Substitutions in a nanobody against a bacterial response regulator

Target, a bacterial response regulator: MTEPIKILIVDDEEDFCFFVHKNLTNTGKFEVYVATNGKYGLELAQTKKPDMILLDLIMPDMSGDEVAQALKNNSETENIPITFLTALVTREDSSDGVMKKIGEKYFIAKPVRTLELVGAIVERLEGC

Starting nanobody, numbered sequentially along its chain: QVQLQESGGGLVQAGGSLRLSCAASGNNFRLGAAGWYRQAPGKEREFVAGINIIDSTNYADSVKGRFTISRDNAKNTVYLQMNSLKPEDTAVYYCAVKARNRDNPSEVTLYWGQGTQVTVSS

Predicted starting complex, target first:
């Protein structure tokens, strides 16, 4: 077995996390970690050292922006690529994919299909 | 930081087969997407085959069904199996590899091999 790609999802929607964990794991290419709150997300980012973080922007206790800022302020996690998952971004600009870059940040609109999510992960990790 | 060594080229009769290899070496990197390109004399470099970080592949129309790209991540090596070779496949073949810095996962760099000659005689 080759070294799997480590993905951390930080999202308070438990059913969505279960869906992502199941479908990404079933590809045989990813090792997926789930945090349903920001504080645990920060802990897993540091202990598991994922290759990429999928981060919900709207969460009740700690927003995605607050989590992202904490990750960037920690030298152990500051270089981990982050892509936001959010209902706040529209799909109007869906010319070739689901991932949209706004400034230095990357966003995927919810809802997202599994194949679209896999494609976005690959794009982000290949030098996006 | 990463160096590529291509091998496996040479002279082959039409209808024959060759397997190209591209071995990546260096410190503290992870292989990402990789591909093969070729350039015949007097022509532009053209895409032949690609493989992404989840091993999804794509091919130029001219080689589909004859060529297969693969990789061995334990050896940091990318392969191109070329079957049913034709004289028009004659070219210098270049591997191209993206490598991710393990200390800075946001840093991805594209590297090119020096090329290996493939000559297909009729």
């Amino acid at each position: 077995m080759t070294e799997p790609i480590k993905i951390l999802i930080v999202d308070d929607e438990e059913d969505f996390c279960f869906f992502v964990h199941k479908n990404l794991t079933n590809t045989g290419k990813f090792e997926v970690y789930v945090a349903t709150n920001g504080k645990y997300g920060l802990e897993l980012a540091q202990t598991k050292k994922p290759d990429m973080i999928l981060l919900d922007l709207i969460m009740p206790d700690m927003s995605g922006d607050e989590v992202a800022q904490a990750l960037k302020n920690n030298s152990e996690t500051e270089n981990i690529p982050i892509t936001f998952l959010t209902a706040l971004v529209t799909r109007e600009d869906s010319s070739d994919g689901v991932m949209k870059k706004i400034g230095e940040k990357y966003f995927i609109a919810k809802p997202v299909r599994t194949l679209e999510l896999v494609g976005a992960i690959v794009e982000r990790l290949e030098g996006c | 930081q990463v160096q590529l060594q291509e091998s496996g080229g040479g002279l082959v009769q039409a209808g024959g087969s060759l397997r190209l290899s591209c071995a990546a070496s260096g410190n503290n990197f992870r292989l990402g997407a990789a591909g093969w390109y070729r350039q015949a004399p007097g022509k532009e470099r053209e895409f032949v085959a690609g493989i992404n970080i989840i091993d999804s592949t794509n091919y130029a129309d001219s080689v589909k069904g004859r060529f297969t790209i693969s990789r061995d991540n334990a050896k940091n090596t990318v392969y191109l199996q070329m079957n049913s070779l034709k004289p028009e496949d004659t070219a210098v073949y270049y591997c191209a590899v993206k490598a991710r810095n393990r200390d800075n996962p946001s840093e991805v760099t594209l590297y090119w091999g020096q090329g290996t000659q493939v000559t297909v005689s009729s």

All structures and binding effects described here were predicted by computation, and none was measured.

1. S106T+V108T made the binder less likely to bind, by the model, than the starting design, which remained the template (the best design so far). In the binder's CDR3, S106 had hydrogen-bonded to the backbone of target N79, and V108 had rested against target E126 and G127. Threonine added a methyl group at the first site and replaced one with a hydroxyl at the second. Crowding or lost nonpolar contact may have hurt, but the variant could not be placed reliably on the target.

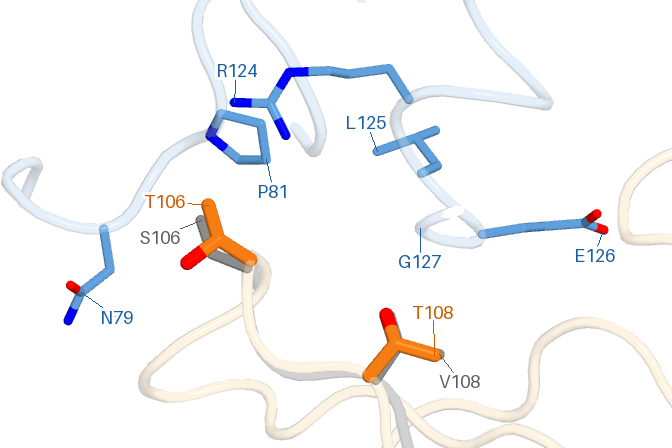
S106T+V108T near target N79, P81, E126 and G127, with old side chains in gray, new ones in orange and target residues in blue. Only one of the repeated predictions is pictured each time, with dashes for its possible hydrogen bonds; the description keeps to bonds found in a majority of the models.

2. With R30S+D55E, the model judged binding far less likely. Binder R30, in CDR1, had formed a salt bridge with target D51 and hydrogen bonds to the backbone of target E3 and P4. Binder D55, in CDR2, had paired with target K29. Serine lacks arginine's reach and charge, while glutamate holds aspartate's charge farther out, so either change could have disturbed an ion pair. No dependable complex emerged.

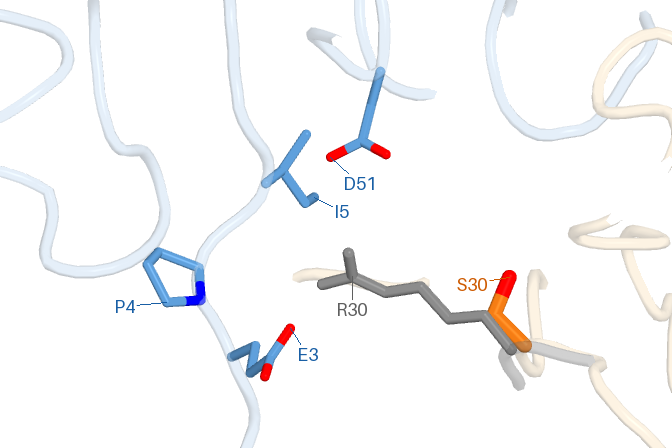
R30S beside target E3, P4, I5 and D51.

3. The I53G+S106Y variant was far less likely to bind, by the model, and its position was uncertain. Binder I53, in CDR2, had lain against target I5, V122, L125 and E126, with a backbone hydrogen bond to E126. Glycine left no side chain to cover this largely hydrophobic patch, and tyrosine may have been too large to replace serine beside target N79.

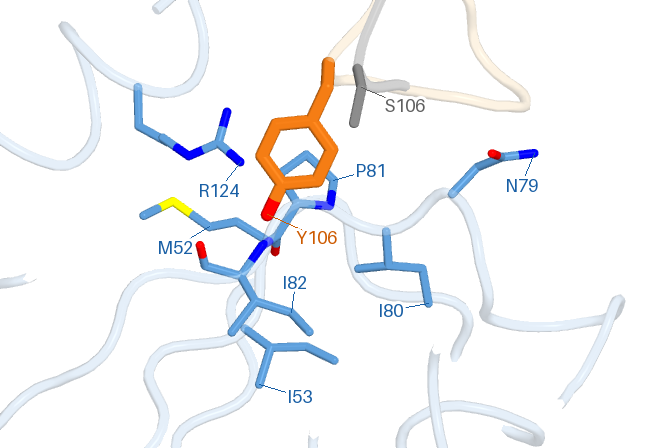
S106Y, with the variant laid onto the template's pose, near target N79, I80, P81 and R124.

4. D55N+R102Q made predicted binding much less likely. Binder D55 and the CDR3 residue R102 had formed salt bridges with target K29 and E3, respectively. Amides can still form hydrogen bonds but carry no charge, so losing these pairings may explain why no clear binding arrangement was found.

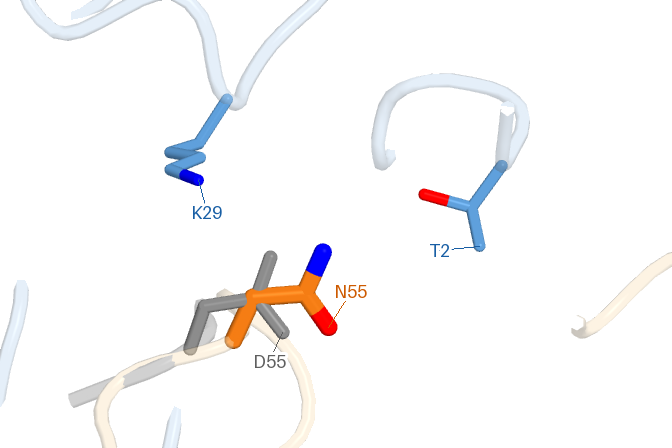
D55N beside target T2 and K29.

5. The model rated D55G+N104Y far less likely to bind and could not settle on its placement. Glycine removed the carboxylate that had faced target K29 and probably loosened CDR2. In CDR3, a bulky ring replaced the small amide that had touched target N79. The two effects could not be separated.

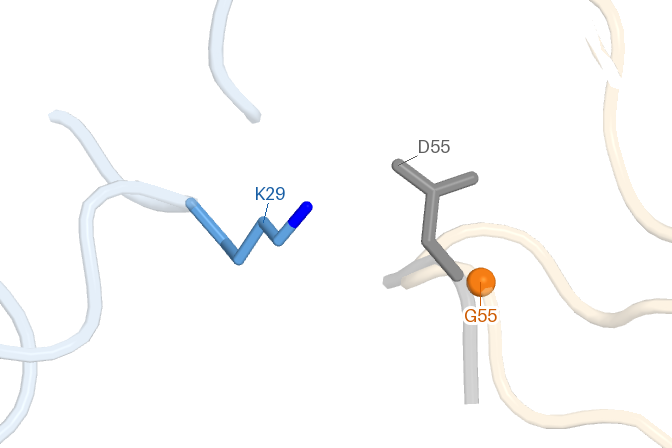
D55G beside target K29.

6. For K98Y+S106G, binding was much less likely in the model, with no trustworthy pose. Both CDR3 residues had hydrogen-bonded to the target's backbone, binder K98 at E126 and binder S106 at N79. A rigid tyrosine may have been unable to follow lysine's path, and glycine had no hydroxyl to offer.

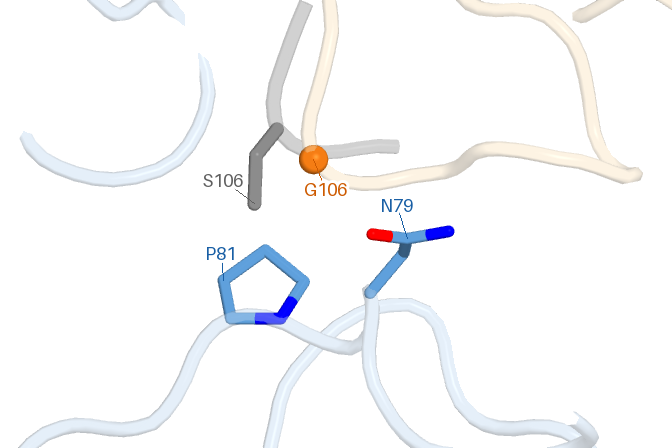
S106G near target N79 and P81.

7. D55G+V108L came out far less likely to bind, by the model. The binder again lost the acid that had paired with target K29, while the side chain lying against target E126 and G127 grew longer. The predicted complex was too uncertain to show whether leucine fitted, although D55G was shared with variant 5.

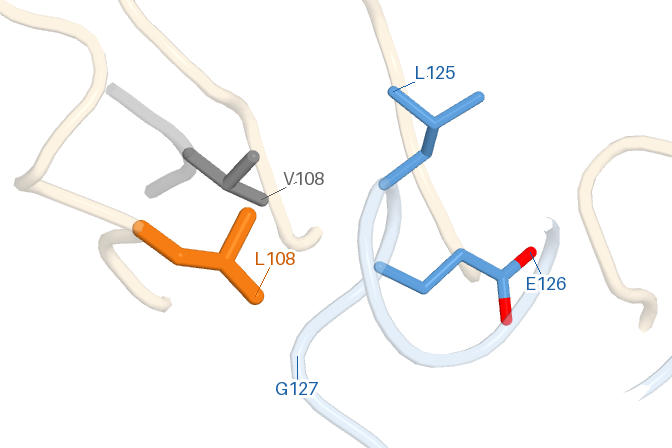
V108L near target L125, E126 and G127.

8. D55Q+K98R+V108Q left the binder far less likely to bind in the prediction, and without a well-defined position. Glutamine neutralized the partner of target K29 and put a polar group where valine had met target E126 and G127. Arginine kept the positive charge at binder position 98, but its own effect was hidden among the others.

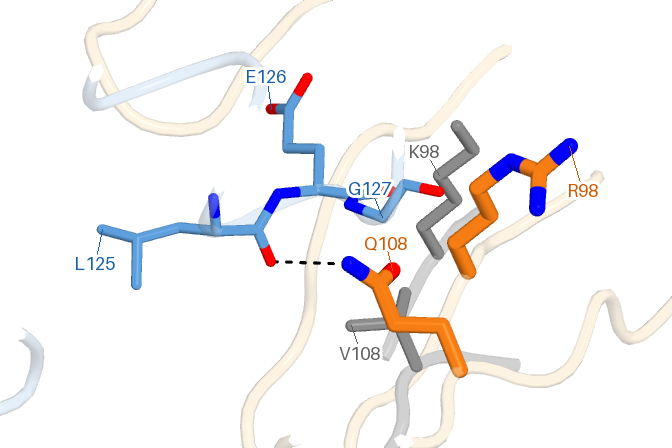
V108Q and K98R near target L125, E126 and G127.

9. By the model, R100T+P105V+S106T was much less likely to bind. In CDR3, R100 had leaned on target L125 and hydrogen-bonded to its backbone, P105 had sat against target N79 and P81, and S106 had bonded to the backbone of that N79. Shortening the arginine and removing proline's constraint may have disorganized the loop, though there was no reliable structure to confirm it.

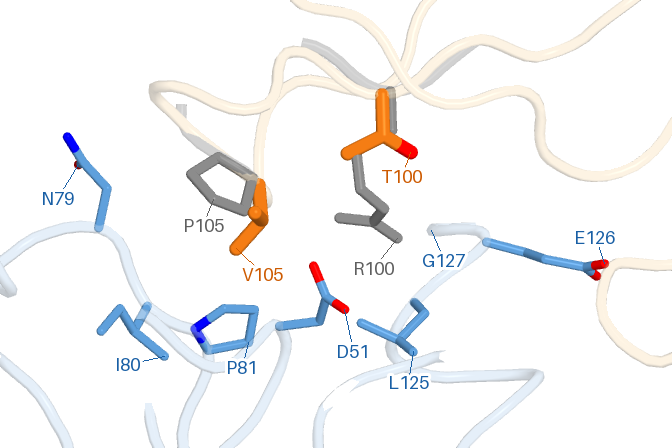
P105V and R100T near target N79, P81, L125 and E126.

10. A33R+S56I made the binder more likely to bind, by the model, and became the template. In CDR1, A33 had touched target E126, and R33 did the same. A long, positive side chain plausibly suited this acidic neighbor, although no salt bridge appeared at this stage. Binder position 56, in CDR2, made no consistent target contact as serine or isoleucine, so the contacts did not establish which substitution helped.

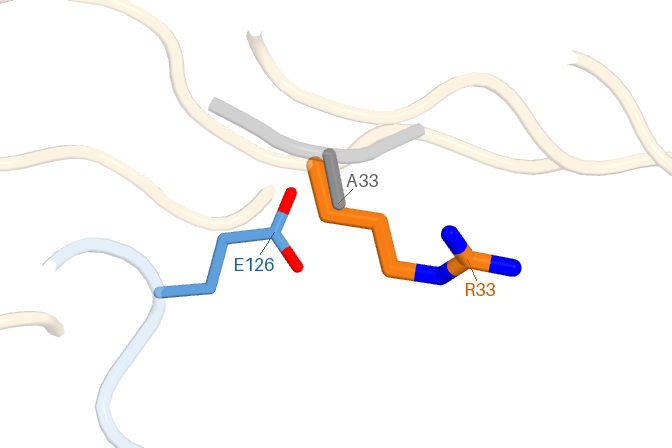
A33R beside target E126.

11. Against the new template, D55K+D103P was predicted to be far less likely to bind, and no convincing pose remained. Lysine put a positive charge opposite target K29, where aspartate had formed a salt bridge. Binder D103, in CDR3, had used its backbone to hydrogen-bond to target N79. Proline restricts backbone shape and has no amide hydrogen, so it may have disrupted that bond.

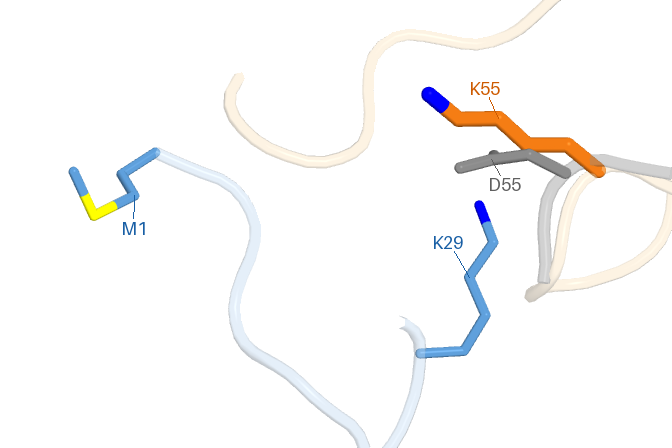
D55K near target M1 and K29.

12. With D55G+N104R, binding again became far less likely by the model. Glycine could not pair with target K29, and a long, charged arginine replaced the binder asparagine that had rested on target N79. The variant's placement was unresolved. Similar results with different partners in variants 5 and 7 cast suspicion on D55G without isolating it.

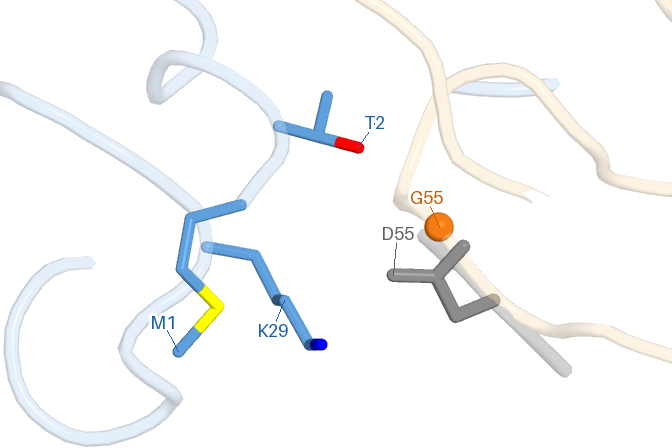
D55G near target M1, T2 and K29.

13. The model found G32K+V108L more likely to bind, and both substitutions entered the template. Binder G32, in CDR1, had made no lasting contact, whereas K32 lay against target G127 and hydrogen-bonded to the backbone of target C128. Binder L108 only grazed target E126 and G127, where valine had packed. The pose also shifted: binder L31 gained contact with target I5, and binder R33 formed a salt bridge with target E126. In exchange, binder R30 lost its hydrogen bonds to target E3 and P4, and binder N52 left target V122. A better hold on the target's C-terminus may have outweighed those losses.

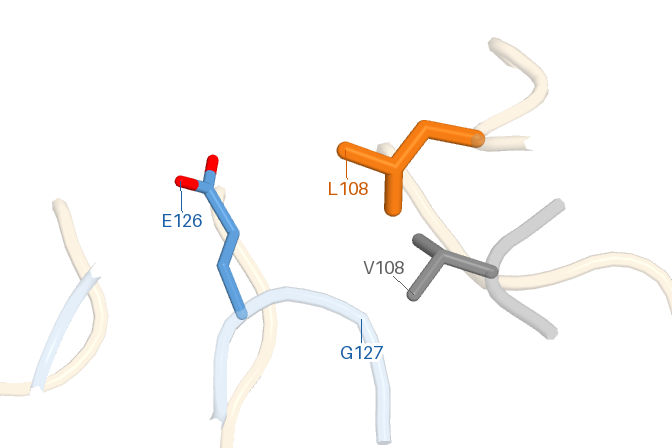
V108L near target E126 and G127, with the earlier binder laid onto the variant's pose.

14. D55T+K98R was far less likely to bind, according to the model, which gave it no reliable orientation. In this template, binder D55 hydrogen-bonded to target T2, and binder K98 only brushed target G127. Neutral, branched threonine may have been a poor substitute for aspartate. Since the pairing with target K29 was already absent, that salt bridge alone could not explain every setback involving position 55.

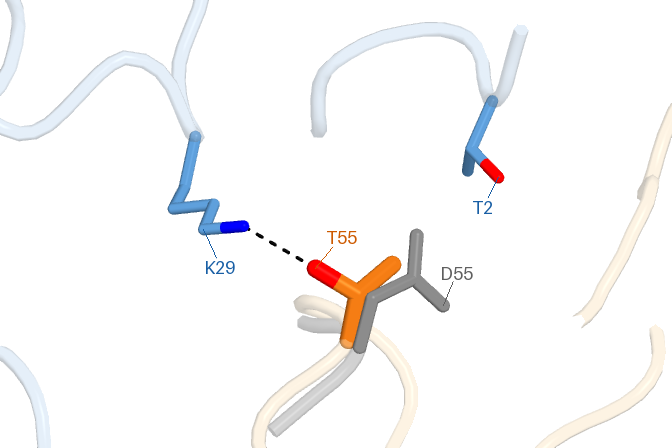
D55T beside target T2 and K29.

15. N28S+A34V+K98R made binding more likely in the model, and all three were carried forward. Where lysine had scarcely reached target G127, binder R98 formed a salt bridge with target E126. Binder R33 gave up its own bridge to that glutamate, and binder L108 settled against it. CDR1 positions 28 and 34 had no stable target contact before or after, though they may have shaped the loop. The new ion pair was a plausible contributor, and the result suggested that K98R was not the sole problem in variants 8 and 14.

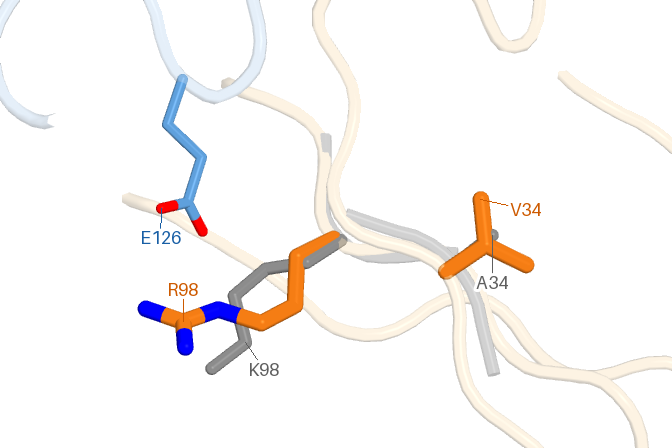
K98R and A34V with target E126.

16. The R30H+K32Q+R33Y variant was less likely to bind, by the model, so the template stood. Binder H30 touched target I5 and hydrogen-bonded to target D51, replacing arginine's salt bridge. Binder Q32 kept lysine's contacts with target G127 and C128, and binder Y33 still lay against target E126. The contacts largely survived while CDR1 lost three positive side chains, which suggested that charge mattered as well as fit.

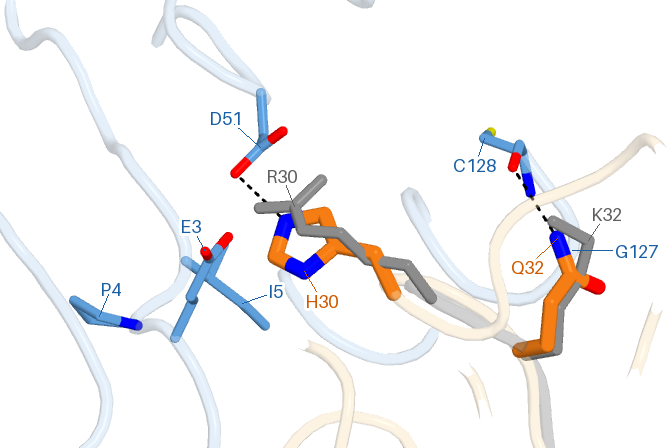
R30H and K32Q near target I5, D51, G127 and C128.

17. For L31V+R33T+R98Y, the model made binding far less likely and yielded no credible complex. Binder L31 had contacted target I5 and shared a backbone-to-backbone hydrogen bond with target G127. Binder R33 had rested against target E126, with which binder R98 had formed a salt bridge. Valine may have been too short to reach target I5, and the other substitutions removed both arginines from around the glutamate.

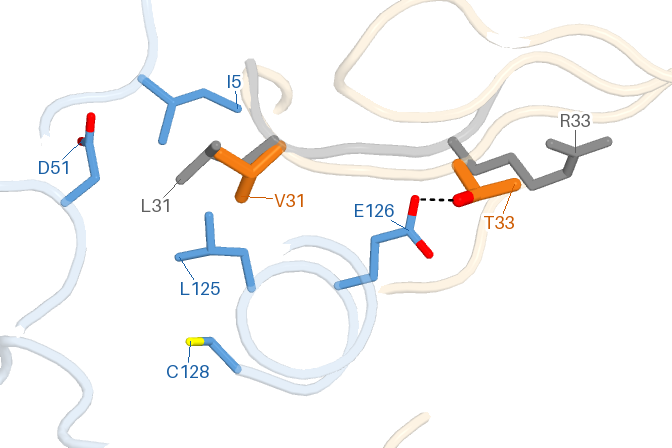
L31V and R33T near target I5, L125, E126 and C128.

The best design overall was variant 15, which carried N28S+G32K+A33R+A34V+S56I+K98R+V108L. By the model, it was far more likely to bind than the starting design, although confidence in its predicted interface was only moderate.

Final sequence: QVQLQESGGGLVQAGGSLRLSCAASGNSFRLKRVGWYRQAPGKEREFVAGINIIDITNYADSVKGRFTISRDNAKNTVYLQMNSLKPEDTAVYYCAVRARNRDNPSELTLYWGQGTQVTVSS

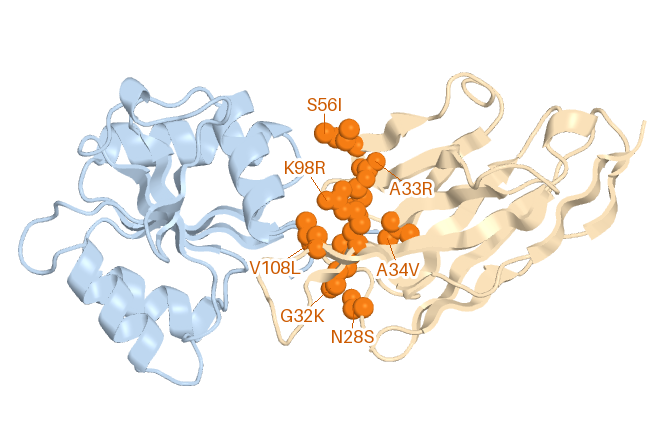
The whole final complex, with the target in pale blue, the binder in pale orange and side chains that differ from the start as orange spheres.

The predictions favored a binder that surrounded the target's C-terminal residues with long, positive side chains. Binder R98 paired with target E126, flanked by binder R33 and the nonpolar L108. Binder K32 reached the backbone of target C128, and binder R100 hydrogen-bonded to the backbone of target E123 and E126. Nearby, binder R30 supplied a positive partner for target D51. The backbones of binder L31 and R100 both bonded to that of target G127, so loop shape probably mattered too.

The favored design also covered a hydrophobic patch with large aliphatic residues: binder L31 on target I5, binder I53 on target I5, V122 and L125, and binder I54 on target V122 and the neighboring K29.

The predictions argued against stripping positive charge from CDR1 or CDR3, shrinking binder L31 or I53, placing tyrosine at binder position 98, or replacing binder S106. They also favored keeping binder D55: every variant that changed it was far less likely to bind, by the model, even though it was not among the final design's main contacts. Because substitutions were always made in combination, these preferences for individual positions remained inferences.